# Interface mutations in a minibinder against a MarR-family regulator

Target, a MarR-family DNA-binding transcriptional regulator from Micrococcales: MRKAATMMERHADAVVARATGVSLGQYMVLSVVHARTGPVTQQAIADRLGLTKGTVSRLLDGARRAGHAETAPSETSRRERVVTLTPAGRAVVDAADVAMLGSEMATFAMREPALAATMVEGLHALIASLEEAD

Starting design, a 91-residue minibinder: MKELKKIEEKFEKNKGDALVLVKLAIELLDLAQQNDKEARKIFKVFVKVQADFLKAYPKSKDKKTPEMKALKKEFNKKNFKFEFLNFLHPV

Co-folded model of the target and the binder:
Amino acid sequence: MRKAATMMERHADAVVARATGVSLGQYMVLSVVHARTGPVTQQAIADRLGLTKGTVSRLLDGARRAGHAETAPSETSRRERVVTLTPAGRAVVDAADVAMLGSEMATFAMREPALAATMVEGLHALIASLEEAD
Amino acid sequence: MKELKKIEEKFEKNKGDALVLVKLAIELLDLAQQNDKEARKIFKVFVKVQADFLKAYPKSKDKKTPEMKALKKEFNKKNFKFEFLNFLHPV
């Protein structure tokens, strides 16, 4: 599992960076926000991606400097920040999505859809098992 | 939640209909992306719908229709992004 995850991250990062100039980490954070109809907290992003809040904050600082995202205080918590995408940030996610659909990982998933579905189901079950053990 | 129950009811009535199943699979992916608390429950239904779709699709009379081709394209896009985001994290 570790070698496969490392190889997949390297391939995805190369695909995203060549198409858009942003890192895989930035793309993943922006993608969570892009998929939501409303503002998303930094904690919700961290939980969805299995990252620390500190890692998400650092990635968002980069996205803000690039003009892809904005942050504001949450109405429900003084310590929480809400994230929204700029038009440029939405365009970057759209371009990265197109590039990722041309990747070898997407080609594999479309060639082997039952196998890909089984792999994803197995990982979700393992994650759920590990969360209950904690 | 009401939306998930409506989808489950339609799934039970249409288990062999690839066109209906792919539409339900897309609805479930959209729903999961909006609902963090319910995402695990939604995903359990999605697994069943996707399994039935994959079984029904090769035999479907609608396989080569423009509607099915468009729905499969939309499904592949959304499902790969969903699988990709879940697959790369949290290792």

The site is mostly helical. Binder helix 4 lies against a hydrophobic surface that includes target M8, L24, M28, M100 and M105. Binder helix 3 follows the target from P113 to E131, and the end of binder helix 2 meets a polar edge at target R36 and T37. Structures and effects are computed rather than measured, with each effect drawn from a comparison of predicted interfaces.

## Candidate 1: L85F

Binder L85, in helix 4, rests against target M28. Replacing it with phenylalanine is predicted to strengthen binding greatly, and this candidate becomes the working design. F85 keeps the original contact and also reaches target Y27 and S31, suggesting that a broad ring covers this helical face better than leucine does.

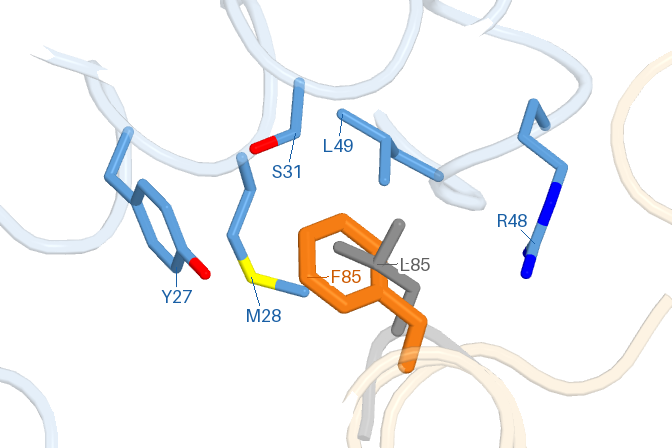
L85F beside target Y27, M28 and S31, with the old side chain gray, the new one orange and target residues blue. Here and below, any dashes link polar atoms that lie close in one sampled model; only those that persist from model to model count as bonds in the text.

## Candidate 2: Q34V + R40N + F84M

Binder Q34 hydrogen-bonds to the backbone of target A35 and T37, R40 forms a salt bridge with target E131, and F84 sits among target M8, A12, L24, M100 and M105. The predicted effect is strongly negative. The hydrogen bonds and salt bridge disappear, while M84 touches only target Y27, M100 and M105. Both polar losses and poorer hydrophobic filling may contribute.

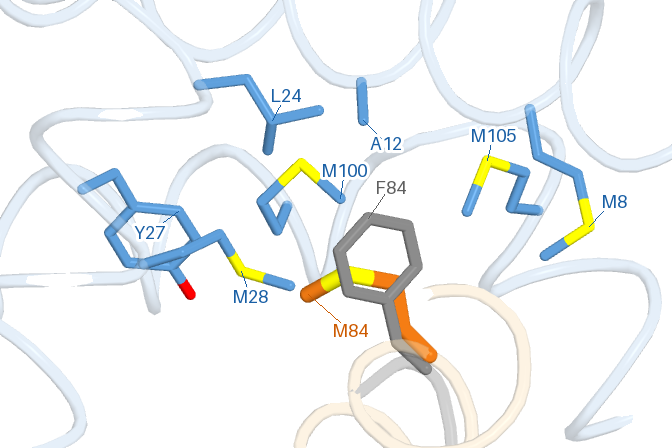
F84M with target M8, A12, L24, Y27, M100 and M105.

## Candidate 3: D36P

Binder D36, early in helix 3, forms a salt bridge with target R36. The proline variant is expected to be a much weaker binder. It cannot be placed reliably on the target, perhaps because proline removes the complementary charge and constrains the backbone.

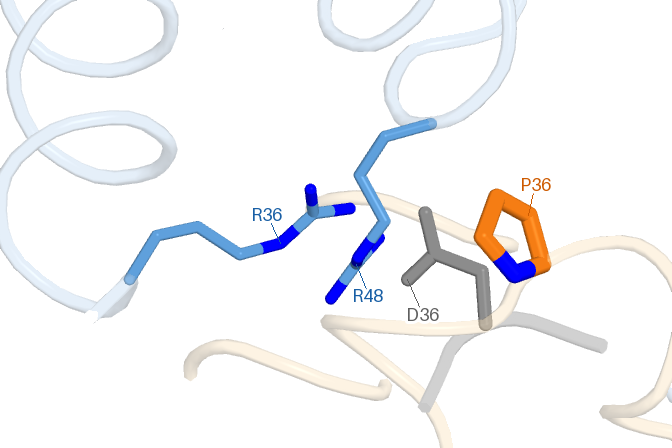
D36P with target R36 and R48.

## Candidate 4: L54I + N76K + K81N

Binder L54 touches target P113, and N76 touches target M110. Binder K81 hydrogen-bonds to target S31 and pairs with target D97. The calculation strongly disfavors this combination and yields no dependable binding arrangement. Short, neutral N81 cannot preserve the salt bridge, which is one possible cause.

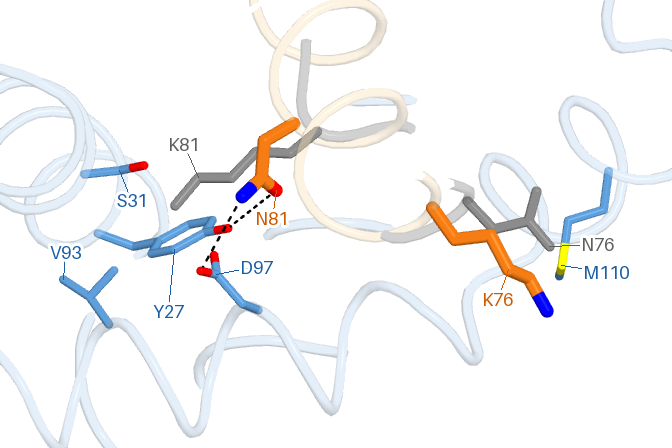
K81N and N76K with target S31, D97 and M110.

## Candidate 5: F80H + H89N + V91F

Binder F80 lies against target M100, L101, M105 and A106. In the binder's tail, H89 hydrogen-bonds to target R48 and L49, and V91 touches target R48 and H124. These mutations are predicted to weaken binding sharply. The resulting complex is uncertain, but a more polar ring on a hydrophobic patch and a disturbed tail are both plausible costs.

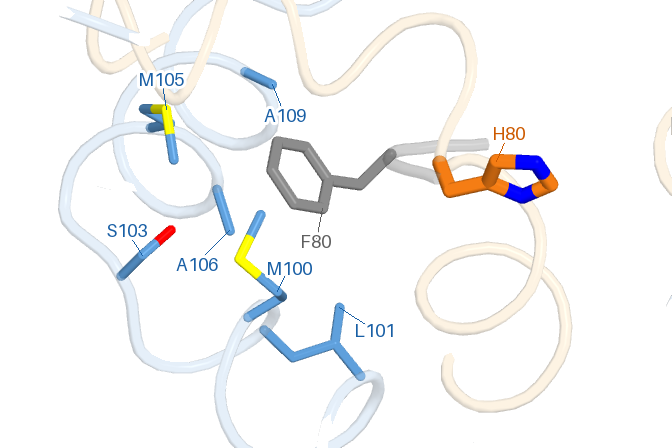
F80H laid onto the earlier design's pose, near target M100, L101, M105 and A106.

## Candidate 6: Q34E + F85L + F87I

Binder Q34 bonds to the target backbone at A35 and T37, F85 covers target Y27, M28 and S31, and F87 meets target M8, M119 and L123. A much weaker binder is expected, and no trustworthy placement emerges. Reversing the favorable L85F probably contributes, and shrinking F87 may remove further packing.

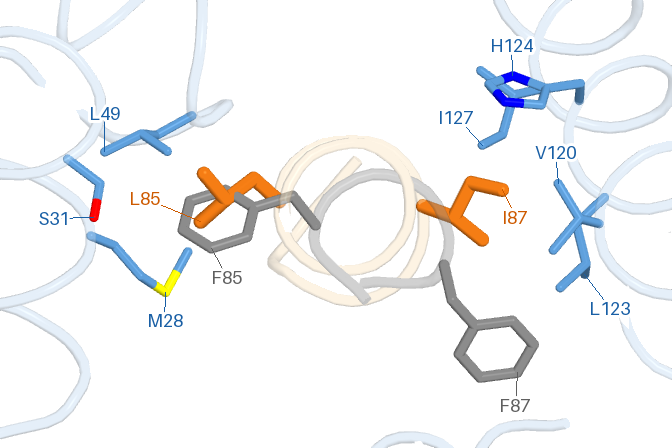
F87I and F85L with target M28, S31, V120 and L123.

## Candidate 7: N76E

Binder N76, in helix 4, contacts target M110. Glutamate here has a large negative predicted effect. E76 makes no persistent contact, while binder R40 loses target H124 and binder F43 loses target A117. The penalty may reflect how this particular complex settles, beyond any effect of the charge itself.

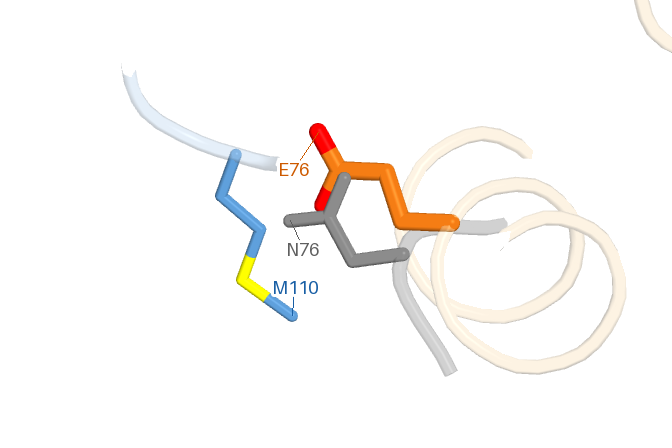
N76E with target M110.

## Candidate 8: V47T + K81L + F85Y

Binder V47 grazes target E121, K81 engages target S31 and D97, and F85 spans target Y27, M28 and S31. The set is heavily disfavored by the calculation. T47 touches target E121, L81 meets target D97 and L101 without polar bonds, and Y85 retains only target M28. The missing salt bridge and a poorly accommodated hydroxyl could each matter.

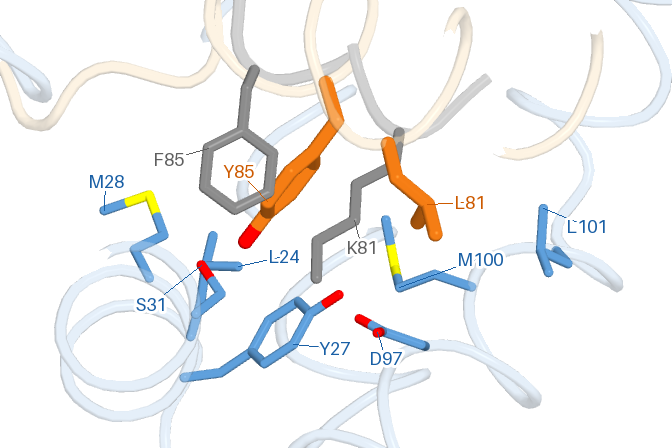
F85Y and K81L with target Y27, M28, S31, D97 and L101.

## Candidate 9: L54M + K81Y + F87W

Binder L54 meets target P113, K81 pairs with target D97, and F87 nestles against target M8, M119 and L123. Binding is predicted to weaken greatly, with no well-defined complex. Tyrosine gives up the positive charge, and tryptophan may be too bulky for its surroundings.

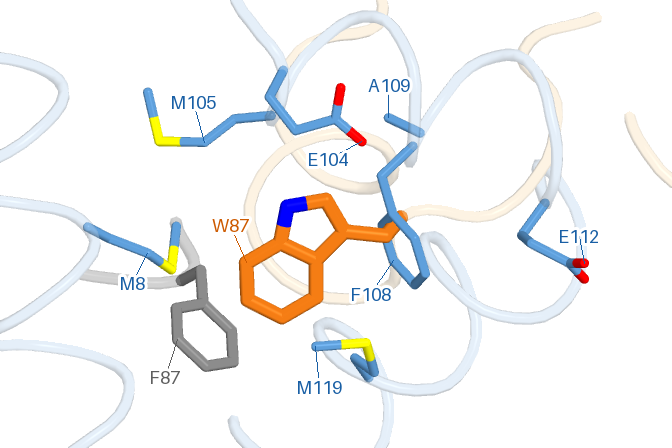
F87W laid onto the earlier design's pose, near target M8, M105 and M119.

## Candidate 10: D36P + N76E + F85L

Binder D36 pairs with target R36, N76 touches target M110, and F85 covers target Y27, M28 and S31. The predicted effect is strongly negative, and the new contacts are unresolved. This agrees with the earlier single comparisons, each of which prefers the residue removed here.

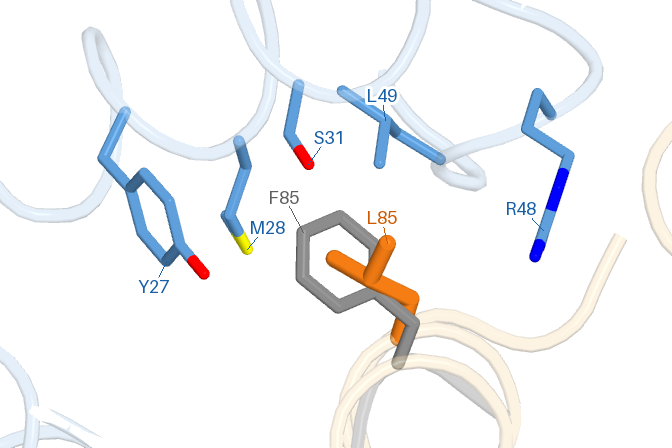
F85L with target Y27, M28 and S31.

## Candidate 11: D36G + F43R + P90K

Binder D36 pairs with target R36, F43 lies along target A117, V120, E121 and H124, and P90 touches target I127. This candidate is expected to bind far more weakly. The binder shifts, G36 has no lasting contact, R43 keeps only target H124, and K90 approaches target R48. Lost packing, a lost salt bridge and repulsion between positive charges are all plausible reasons.

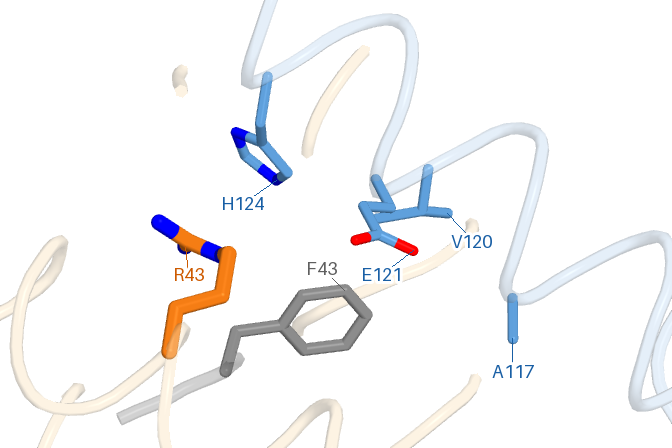
F43R with target A117, V120, E121 and H124.

## Candidate 12: R40Q + L54A + F85P

Binder R40 contacts target H124 and E131, L54 meets target P113, and F85 rests on target Y27, M28 and S31. The calculation strongly disfavors these mutations and leaves the binding geometry uncertain. Proline removes the ring and probably distorts helix 4, while the other mutations sacrifice charge and hydrophobic bulk.

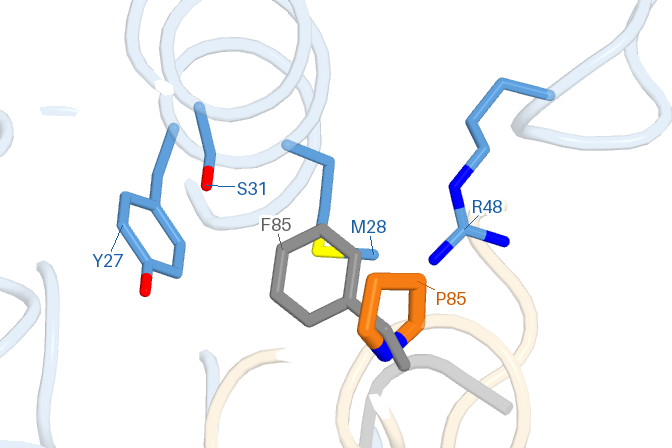
F85P with target Y27, M28, S31 and R48.

## Candidate 13: V47L + N86D + V91F

Binder V47 lightly contacts target E121, N86 touches target V120 and hydrogen-bonds to target H124, and V91 meets target R48 and H124. The predicted effect is large and negative. L47 rests against target E121, but neither D86 nor F91 holds a stable contact, suggesting a loosened binder C-terminus.

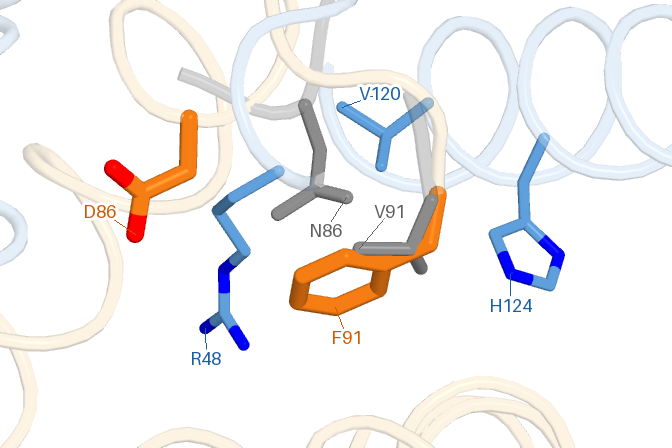
V91F and N86D with target R48, V120 and H124.

## Candidate 14: H89L

Binder H89 lies against target M28 and L49. Its backbone hydrogen-bonds to target R48, and its side chain to the backbone of target L49. Leucine is predicted to weaken binding substantially. L89 keeps no consistent contact, and binder F84 loses target M8. Histidine probably secures the tail through a hydrogen bond that a hydrocarbon side chain cannot supply.

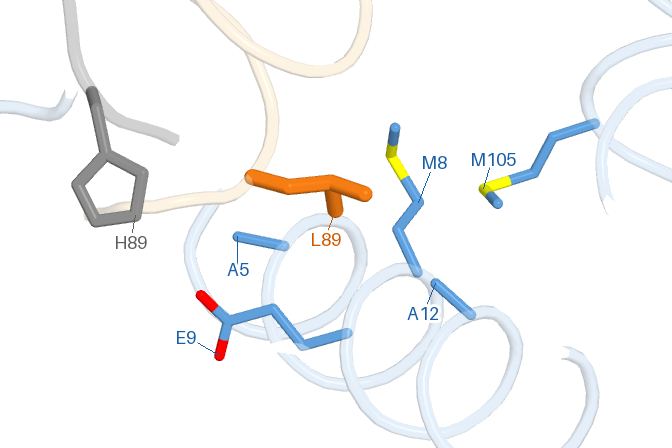
H89L with the old binder laid onto the new pose, showing target A5, M8, E9 and A12.

## Candidate 15: Q33F + Q34N + N76E

Binder Q33 touches target A35, Q34 bonds to the backbone of target A35 and T37, and N76 meets target M110. The predicted effect is positive, and all three mutations join L85F in the working design.

F33 keeps its contact and adds a hydrogen bond from its backbone to target R36. N34 preserves the backbone bonds, touches target R36 and gains a hydrogen bond to target T37. E76 now contacts target L101 and M110. Since N76E alone is disfavored, a closer fit at the target loop may offset its cost or help it settle differently, but no single mutation can be credited.

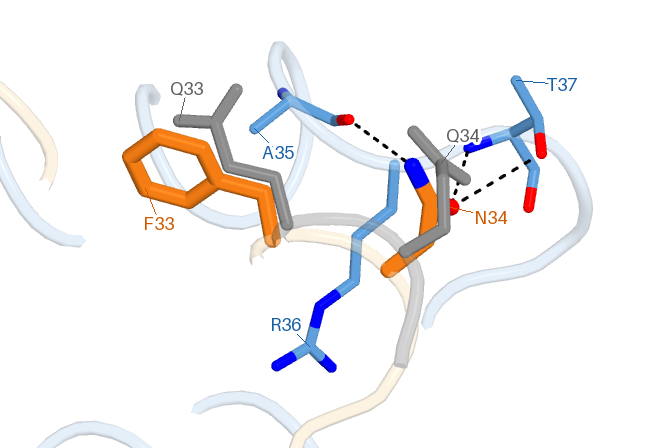
Q34N and Q33F with target A35, R36 and T37.

## Candidate 16: F33P + L54A + F84R

Binder F33 engages target A35 and R36, L54 touches target P113, and F84 is surrounded by target M8, A12, L24, M28, M100 and M105. A far weaker binder is expected, with no reliable docking arrangement. Burying arginine among hydrophobic residues is probably costly, and proline may also disturb helix 2.

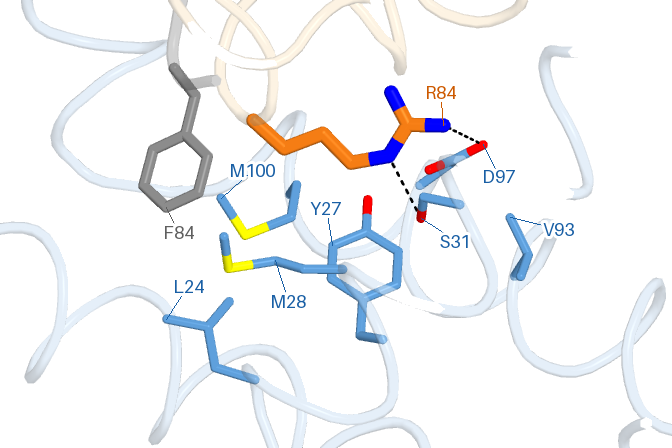
F84R with target L24, M28, D97 and M100.

## Candidate 17: F43Y + K73R + F80I

Binder F43 contacts target A117, V120 and E121, K73 brushes target L101, and F80 covers target M100, M105, A106 and A109. The combination is strongly disfavored by the calculation, and its contacts cannot be assigned. Isoleucine may cover the patch less fully than a ring, although that mutation is not isolated.

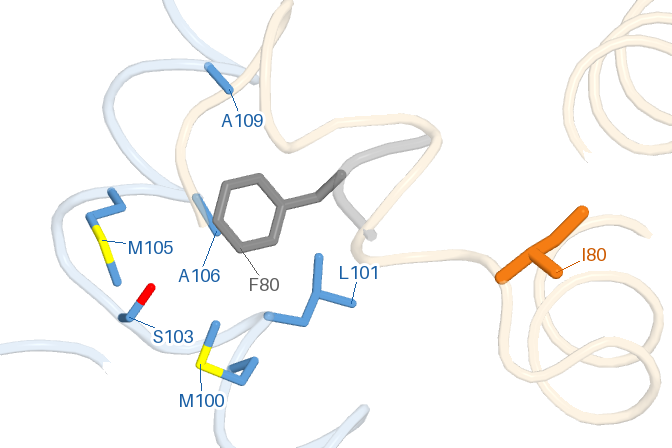
F80I laid onto the earlier design's pose, near target M100, M105, A106 and A109.

## Candidate 18: N86H

Binder N86 touches target V120 and hydrogen-bonds to target H124. Histidine has a strongly negative predicted effect. The binder shifts, leaving H86 in only glancing contact with target V32, R48 and L49. The larger side chain apparently cannot reproduce asparagine's hydrogen-bond geometry.

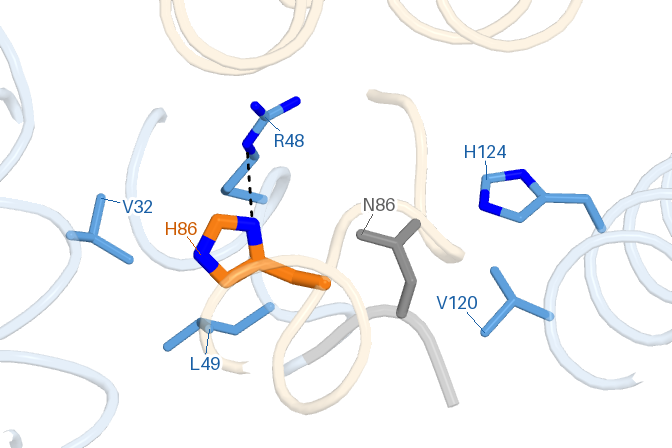
N86H with target V32, R48, L49, V120 and H124.

## Candidate 19: V47K

Binder V47, in helix 3, rests against target E121. Lysine is predicted to weaken binding greatly. Despite its complementary charge, K47 forms no salt bridge or other lasting contact. Elsewhere, binder E76 loses target L101 and binder F87 loses target A4. These modest changes do not fully explain so large an effect.

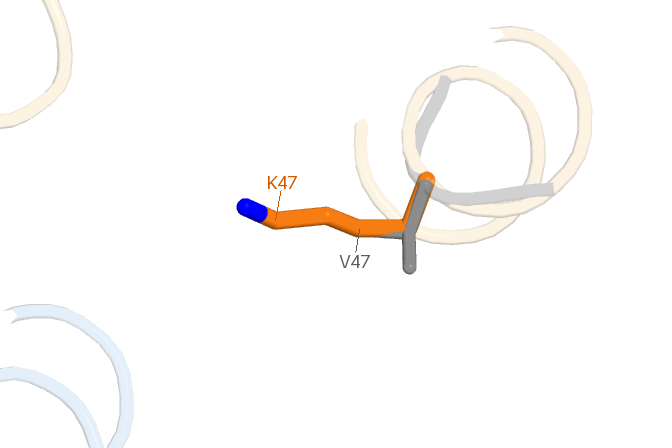
V47K with the old binder laid onto the new pose and no target residue close enough to draw.

## The resulting design

The best design is candidate 15, which carries Q33F + Q34N + N76E + L85F. Its interface is confidently modelled, and it is expected to be a much stronger binder than the starting design.

Final sequence: MKELKKIEEKFEKNKGDALVLVKLAIELLDLAFNNDKEARKIFKVFVKVQADFLKAYPKSKDKKTPEMKALKKEFEKKNFKFEFFNFLHPV

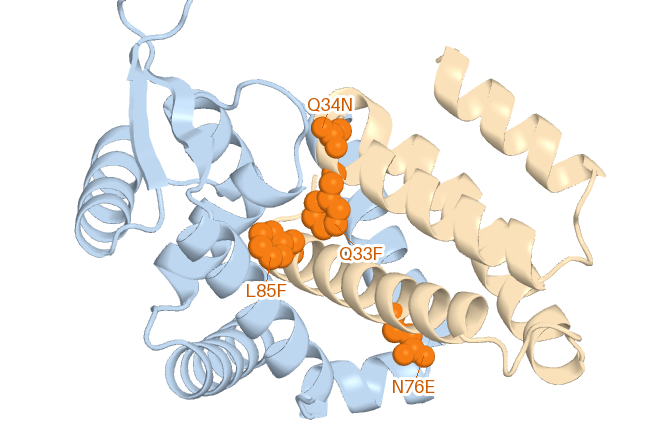
The whole final complex, with the target pale blue, the binder pale orange and side chains that differ from the start as orange spheres.

## What the predictions favor

The predictions favor a phenylalanine-rich helix 4, with binder F80, F84, F85 and F87 against the target's methionine-rich surface. The evidence is clearest at position 85, where phenylalanine is compared directly with leucine. Support for the other rings, and for F43 in helix 3, comes from contacts and combined mutations.

Around this core, the calculation prefers well-matched polar groups. Single mutations support binder D36 near target R36 and R48, binder N86 at target H124, and binder H89 at the backbone of target L49. Combined mutations are consistent with keeping the salt bridges from binder K81 to target D97 and from binder R40 to target E131. Binder F33 and N34, facing target A35 to T37, are favored as a set with binder E76.

The predictions argue against new prolines in the contacting helices, smaller or more polar replacements for the core rings, and positive charge beside target R48. Added bulk or hydrophobicity is not favored where it costs a hydrogen bond, and an opposite charge placed near a target residue does not guarantee a salt bridge.